# Side-chain swaps in a minibinder against a bacterial exonuclease

Target, a bacterial exonuclease: MSKKTPWIFVDCEARGTSPVYGVLTEFGAVHYDTRDTFHGRLFEATPDPANPAVSIVGERVATDAEVAGSFAAWLYAHLGSTPPVFVSDNPAYDWQWIAGMFDRAGLDNPFGHSARRIGDFWAGLNRNWSDTQSWKRLRRTAHDHNPVNDAMGNVEAFEEILRMVSDSMAGP

Starting binder: RKKRETNFQLSPGELAAAFPFLRKFKALAEEHGYDPADVDPDEVEDPELKRYAKVADILFGLLEANGFTLEEILRRIQ

Backbone model:
Amino acid sequence: MSKKTPWIFVDCEARGTSPVYGVLTEFGAVHYDTRDTFHGRLFEATPDPANPAVSIVGERVATDAEVAGSFAAWLYAHLGSTPPVFVSDNPAYDWQWIAGMFDRAGLDNPFGHSARRIGDFWAGLNRNWSDTQSWKRLRRTAHDHNPVNDAMGNVEAFEEILRMVSDSMAGP
Amino acid sequence: RKKRETNFQLSPGELAAAFPFLRKFKALAEEHGYDPADVDPDEVEDPELKRYAKVADILFGLLEANGFTLEEILRRIQ
């Protein structure tokens, strides 16, 4: 059967700037090929009324080990011939939270030490180093602070980007 | 006294992934000569089985916290 690299689109919600002193509250993951989803919840969280881009952290609902173990099983169910590839809007931000969760759980990080940024691929396709953001017009799912829905929107946009690539490769 | 947090409930999708994972763990454990009901990850030499065993320990605990007995888990992963 086809050997498919599992592309995993991840979106994290957190308080603070890094797992050293900050708090990952939840994340959403979407497997590109099957559209299966995972919703990791560590804390209850609500948008801060003064700045909705940031969360107020509520009660803990699961340990890092519980969420990381469940997520690892979900990832392994989607493994192909190669390790999973972490994809996000901003992996410099999102990847650190996921790596920190696996570290605190005492589990190997299935994603290893790298991640892919959608906007960098887009900038390269358009030969415009400065445009890492205009691909976002291709998202169809409204942003609603549910990280699964945010990750799915990125999957939809990336699917459209790949369709555009395929069309240009087919020529006039 | 009680160690387990029982507030965490596995979604249907998470349950759907847990058993296939444990089946892969069982197959890998048996391939390496281990009883899947009695694998200590700290004693495993093979890196792949060690990774699976660490996750399996967590999943057995989660499934038990969600109402599965060890016997039910072992039957489903046969």

Every structure and outcome here reflects a computer model's view of the interface, and none was measured in a lab.

1. The first mutant combined Tyr52Phe and Leu59Val in the binder's second helix, and predicted binding was much stronger. Phe52, lacking tyrosine's hydroxyl, settled against target Tyr76, which the old ring had only grazed. The shorter Val59 eased away from target Ala73. Binder Arg51 also reached Tyr76, and binder Lys24 gained hydrogen bonds to the target backbone at Ala77 and Leu79. The helices may have seated better, though neither swap can take sole credit. This became the incumbent.

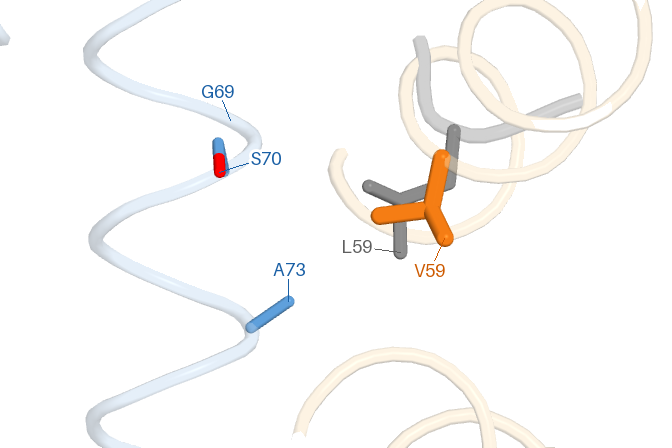
Leu59Val beside target Gly69, Ser70 and Ala73, with the old side chain gray, the new one orange and target residues blue. In every panel, a dashed line is a polar contact in that particular model; the text goes by what most predictions agree on, which may be fewer bonds.

2. Leu10Phe in a binder loop and Arg51Leu in the second helix made predicted binding much weaker. Leu10 had brushed target Ser70, while Arg51 had rested on target Tyr76 and formed a salt bridge with Asp108. Leucine cannot pair with that charge, a plausible cost, but the mutant could not be placed reliably on the target.

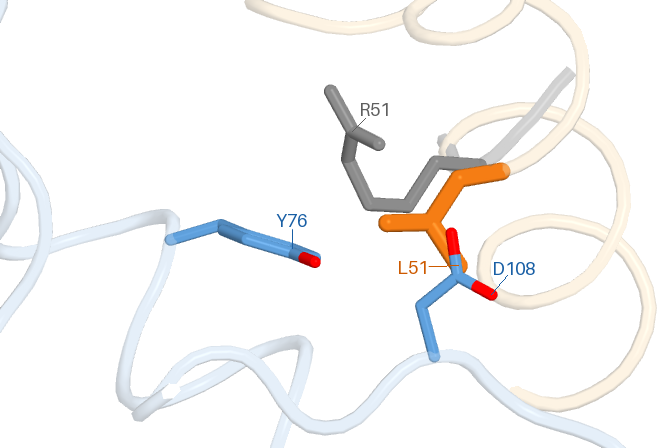
Arg51Leu, laid onto the earlier design's pose, near target Tyr76 and Asp108.

3. Phe21Arg in the first helix and Ile58Tyr in the second also weakened predicted binding sharply. Phe21 had covered target Ala73 and Tyr76, and Ile58 had fitted against target Ala65, Gly69 and Leu107. No dependable arrangement emerged, but a charge and a bulky ring probably suited these close, largely nonpolar contacts poorly.

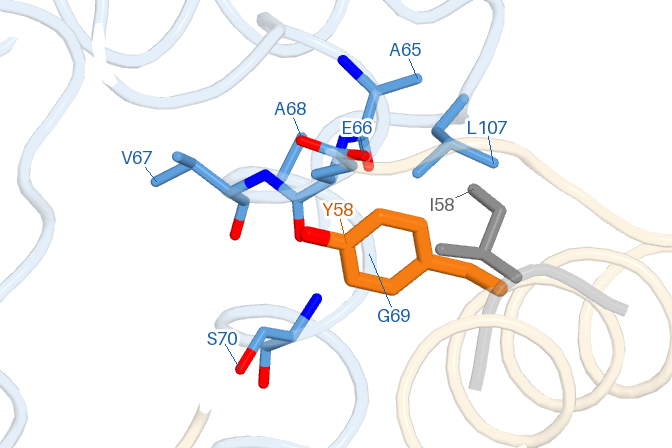
Ile58Tyr, overlaid on the earlier pose, with target Ala65 through Ser70 and Leu107.

4. Leu10Phe returned alongside Asn66Gln, and predicted binding was stronger. The larger Phe10 lay against target Ser70, which leucine had hardly reached. Binder position 66, in the second helix, made no lasting contact before or after, so the ring seems the likelier contributor. That also points toward Arg51Leu as the problem in mutant 2. Both new residues joined the incumbent.

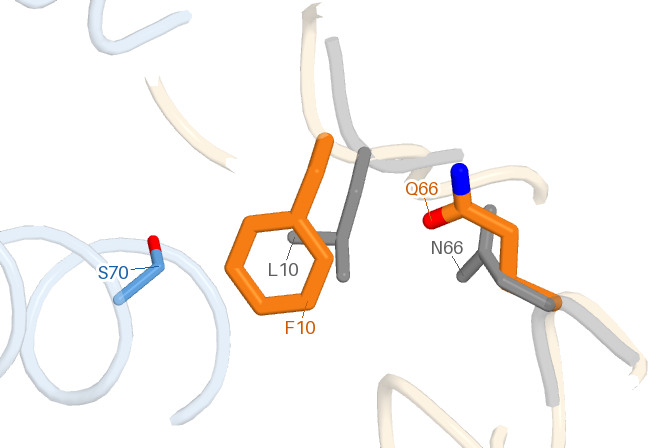
Leu10Phe and Asn66Gln, shown with target Ser70.

5. With Glu14Lys and Phe21Ile, both in the first helix, predicted binding became far weaker. Glu14 had leaned on target Phe38 and hydrogen-bonded to the backbone of His39. Lysine reversed its charge, while isoleucine removed the ring facing target Ala73 and Tyr76. Either could have hurt, and the modelled complex was too uncertain to show new contacts.

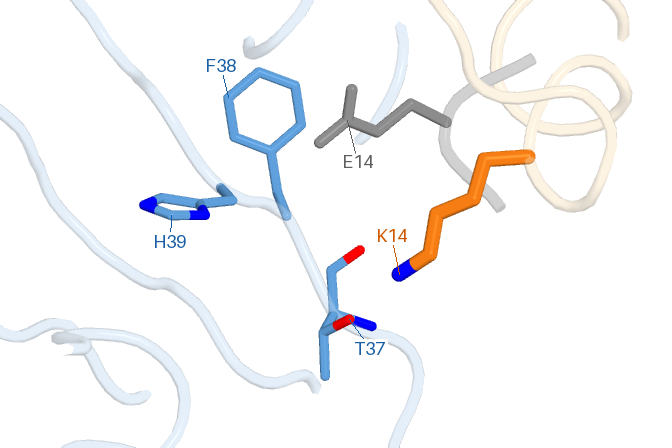
Glu14Lys, placed on the earlier pose, beside target Thr37, Phe38 and His39.

6. Lys54Asp, a lone swap in the second helix, left predicted binding about the same. Lysine had lain against target Leu107, which the shorter aspartate only skimmed. Binder Phe8 lost contact with target Ala62 and Ser70, and Glu14 lost its hydrogen bond, while binder Thr6 gained packing against target Val61. These shifts apparently mattered little overall, and the incumbent stayed.

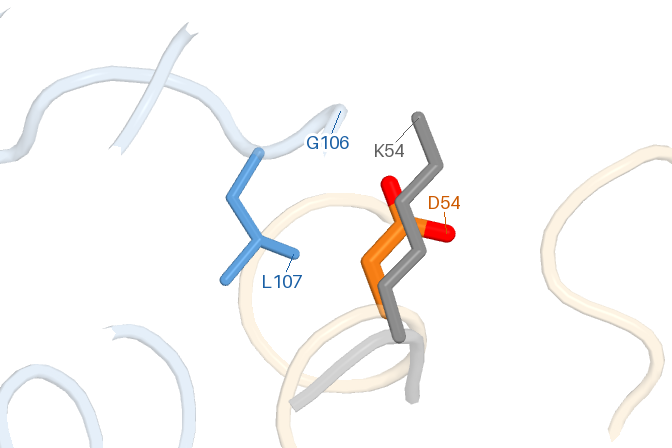
Lys54Asp next to target Gly106 and Leu107.

7. Pairing the loop swap Thr6Asn with Phe21Gln gave much weaker predicted binding. Thr6 had hydrogen-bonded to target Glu66, and polar glutamine was probably a poor substitute for the ring over target Ala73 and Tyr76. As with the earlier Phe21 replacements, no trustworthy complex resulted. That pattern implicates the ring, although each case included another swap.

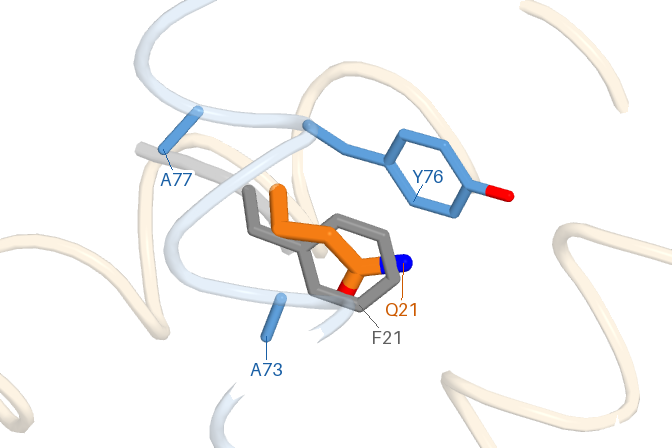
Phe21Gln with target Ala73, Tyr76 and Ala77.

8. Arg4Tyr in the loop, together with Phe52Gln, weakened predicted binding. Tyr4 still touched target Glu66 but could not reproduce arginine's salt bridge. Gln52 stayed against target Tyr76 with a more polar surface, and binder Phe10 came off target Ser70. Losing the charge pair, the aromatic packing or both could explain the decline.

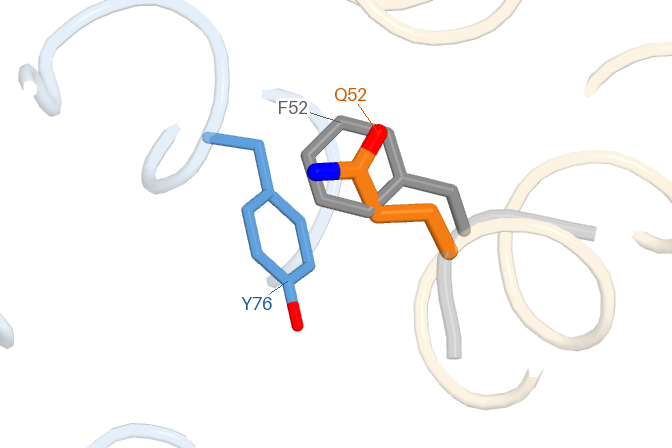
Phe52Gln beside target Tyr76.

9. After Thr6Ser and Glu14Gln, predicted binding was essentially unchanged. Ser6 retained a hydroxyl and the hydrogen bond to target Glu66. Gln14 preserved both the packing against target Phe38 and the bond to the His39 backbone, suggesting that shape and hydrogen bonding matter more here than negative charge. Neither swap was carried forward.

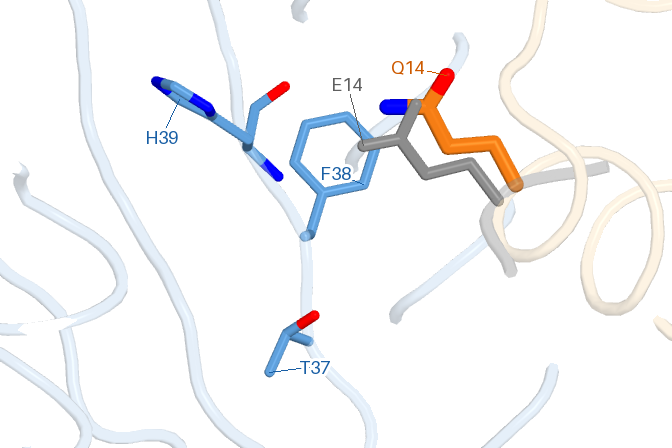
Glu14Gln alongside target Thr37, Phe38 and His39.

10. The mutant carrying Phe10Ser and Lys54Glu was predicted to bind more weakly. Little Ser10 no longer held the contact with target Ser70, Glu54 only grazed target Gly106 and Leu107, and binder Phe8 left target Ala62. Since an acid at position 54 had been tolerated in mutant 6, the missing ring is the likelier cause.

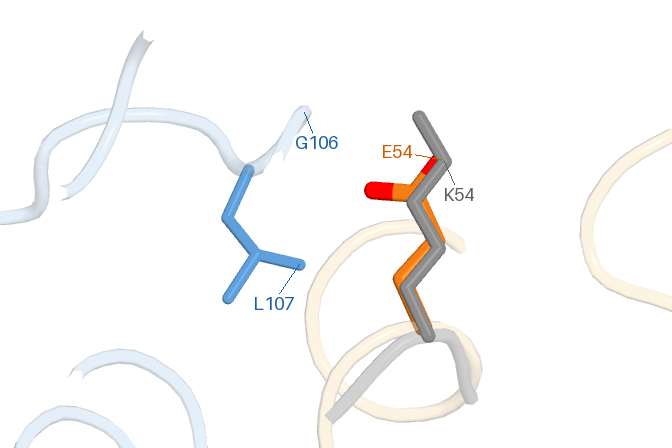
Lys54Glu near target Gly106 and Leu107.

11. Arg4Lys with Phe52Glu likewise produced weaker predicted binding. Despite keeping its positive charge, Lys4 did not sustain the salt bridge to target Glu66, perhaps because it lacks arginine's reach. Glu52 scarcely met target Tyr76, where a ring had fitted. Binder Phe8 also lost packing, and binder Glu14 its hydrogen bond.

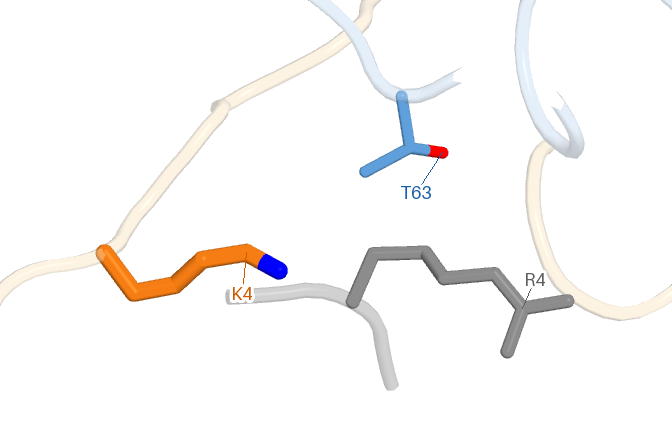
Arg4Lys with target Thr63, the old binder laid onto the new pose.

12. Pro20Lys, alone in the first helix, strengthened predicted binding. Proline had made only glancing contact with target Ala77, whereas lysine lay along it and hydrogen-bonded to its backbone. Ala77 sits near the end of a target helix, where exposed carbonyls can welcome a positive donor. Removing proline may also have steadied the binder's own helix. This mutant became the incumbent.

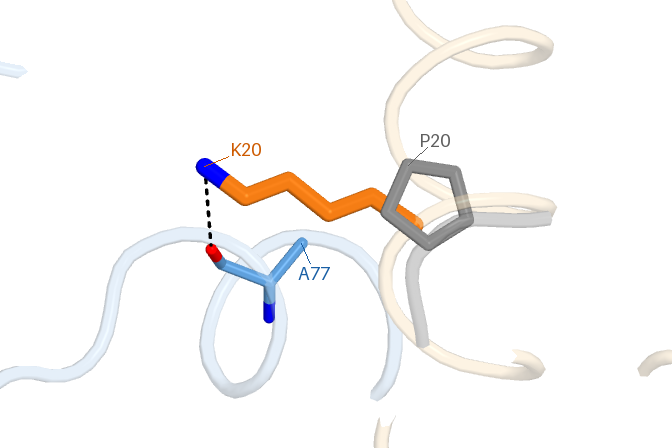
Pro20Lys beside target Ala77.

13. Lys20Leu and Val59Met together held predicted binding roughly level. Leu20 kept touching target Ala77 without the hydrogen bond, while the longer Met59 reached target Ser70 and Ala73. Binder Phe8 gained a backbone hydrogen bond with target Val61, but Phe10 left Ser70 and Lys24 lost its bond to target Leu79. Gains and losses may have cancelled, and the incumbent remained.

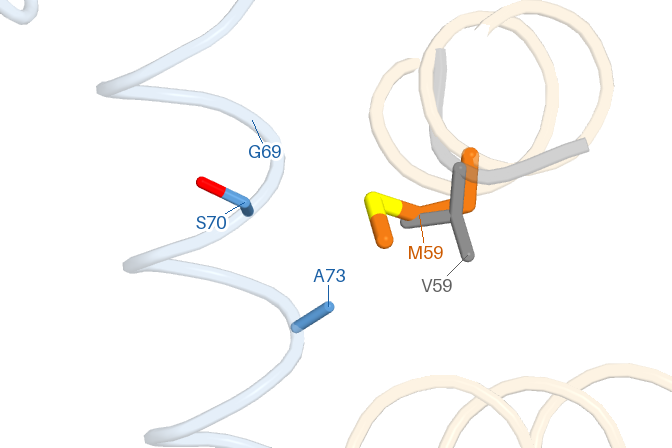
Val59Met with target Gly69, Ser70 and Ala73.

14. Glu14Phe plus Lys20Phe led to weaker predicted binding. Phe14 rested on target Phe38 and Ser70, and Phe20 on target Ala77, but the hydrogen bonds to the His39 and Ala77 backbones disappeared. Binder Phe10 also lost Ser70. Extra nonpolar surface apparently did not repay those losses.

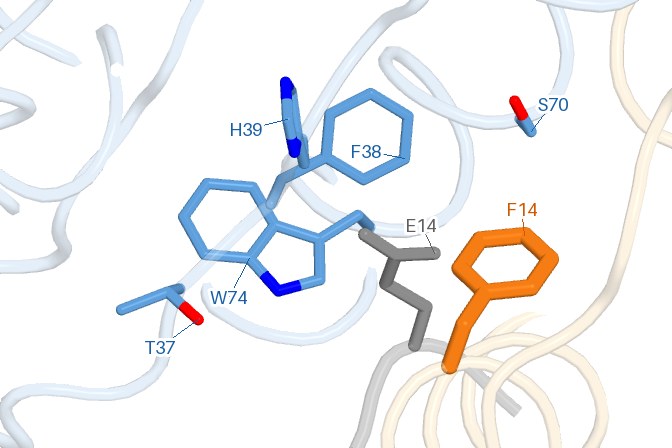
Glu14Phe among target Thr37, Phe38, His39, Ser70 and Trp74.

15. With Lys20Trp and Lys54Tyr, binding was predicted to be weaker. Trp20 touched target Ala77 without bonding to its backbone, and Tyr54, like the incumbent's lysine, only brushed target Leu107. The mutant seems to have given up a hydrogen bond for little in return, though the swaps' effects cannot be separated.

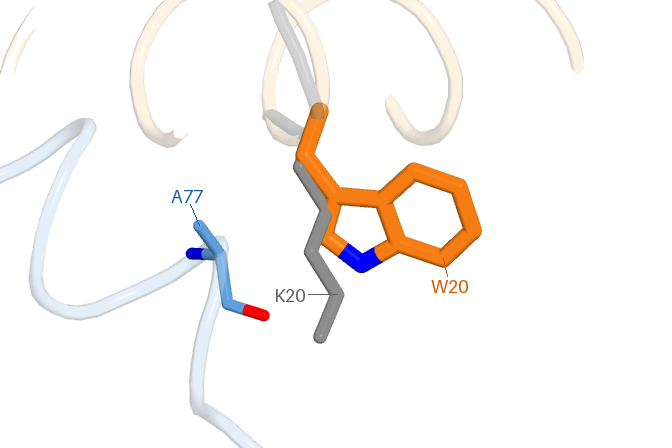
Lys20Trp next to target Ala77.

The best design overall was mutant 12, which carried Leu10Phe, Pro20Lys, Tyr52Phe, Leu59Val and Asn66Gln. Its interface was modelled with confidence, and its predicted binding was much stronger than the starting binder's.

Final binder: RKKRETNFQFSPGELAAAFKFLRKFKALAEEHGYDPADVDPDEVEDPELKRFAKVADIVFGLLEAQGFTLEEILRRIQ

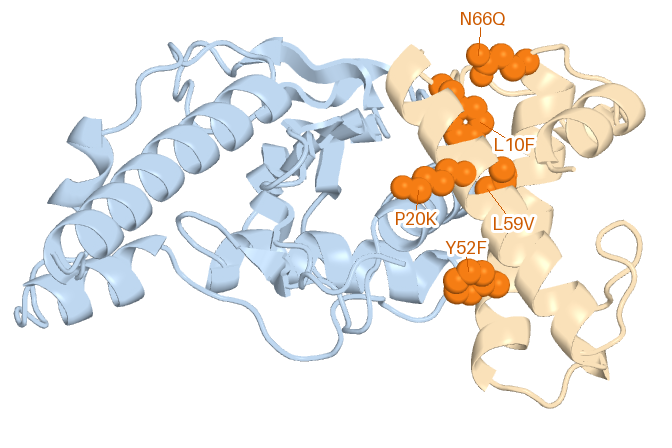
The whole final complex, with the target pale blue, the binder pale orange and side chains that differ from the start as orange spheres.

Against this target, the predictions favor nonpolar side chains along the target helix bearing Gly69, Ala73 and Tyr76. That means phenylalanine at binder positions 21 and 52 against Tyr76, compact Val55 and Ile58 toward target Leu107, and probably a ring at position 10 over target Ser70. Around that core, they favor polar partners: lysines at binder positions 20 and 24 for the backbone at the target helix's end, glutamate or glutamine at 14 for the backbone of target His39, and a small hydroxyl at 6 for target Glu66.

Arginine seems worth keeping at binder position 51, near target Asp108, and perhaps at 4, while position 54 appears more forgiving. The swaps to avoid, judging from paired changes, are those that remove the ring at 21, make 10 or 52 polar, crowd 58, or trade the hydrogen bonds at 14 and 20 for aromatic bulk.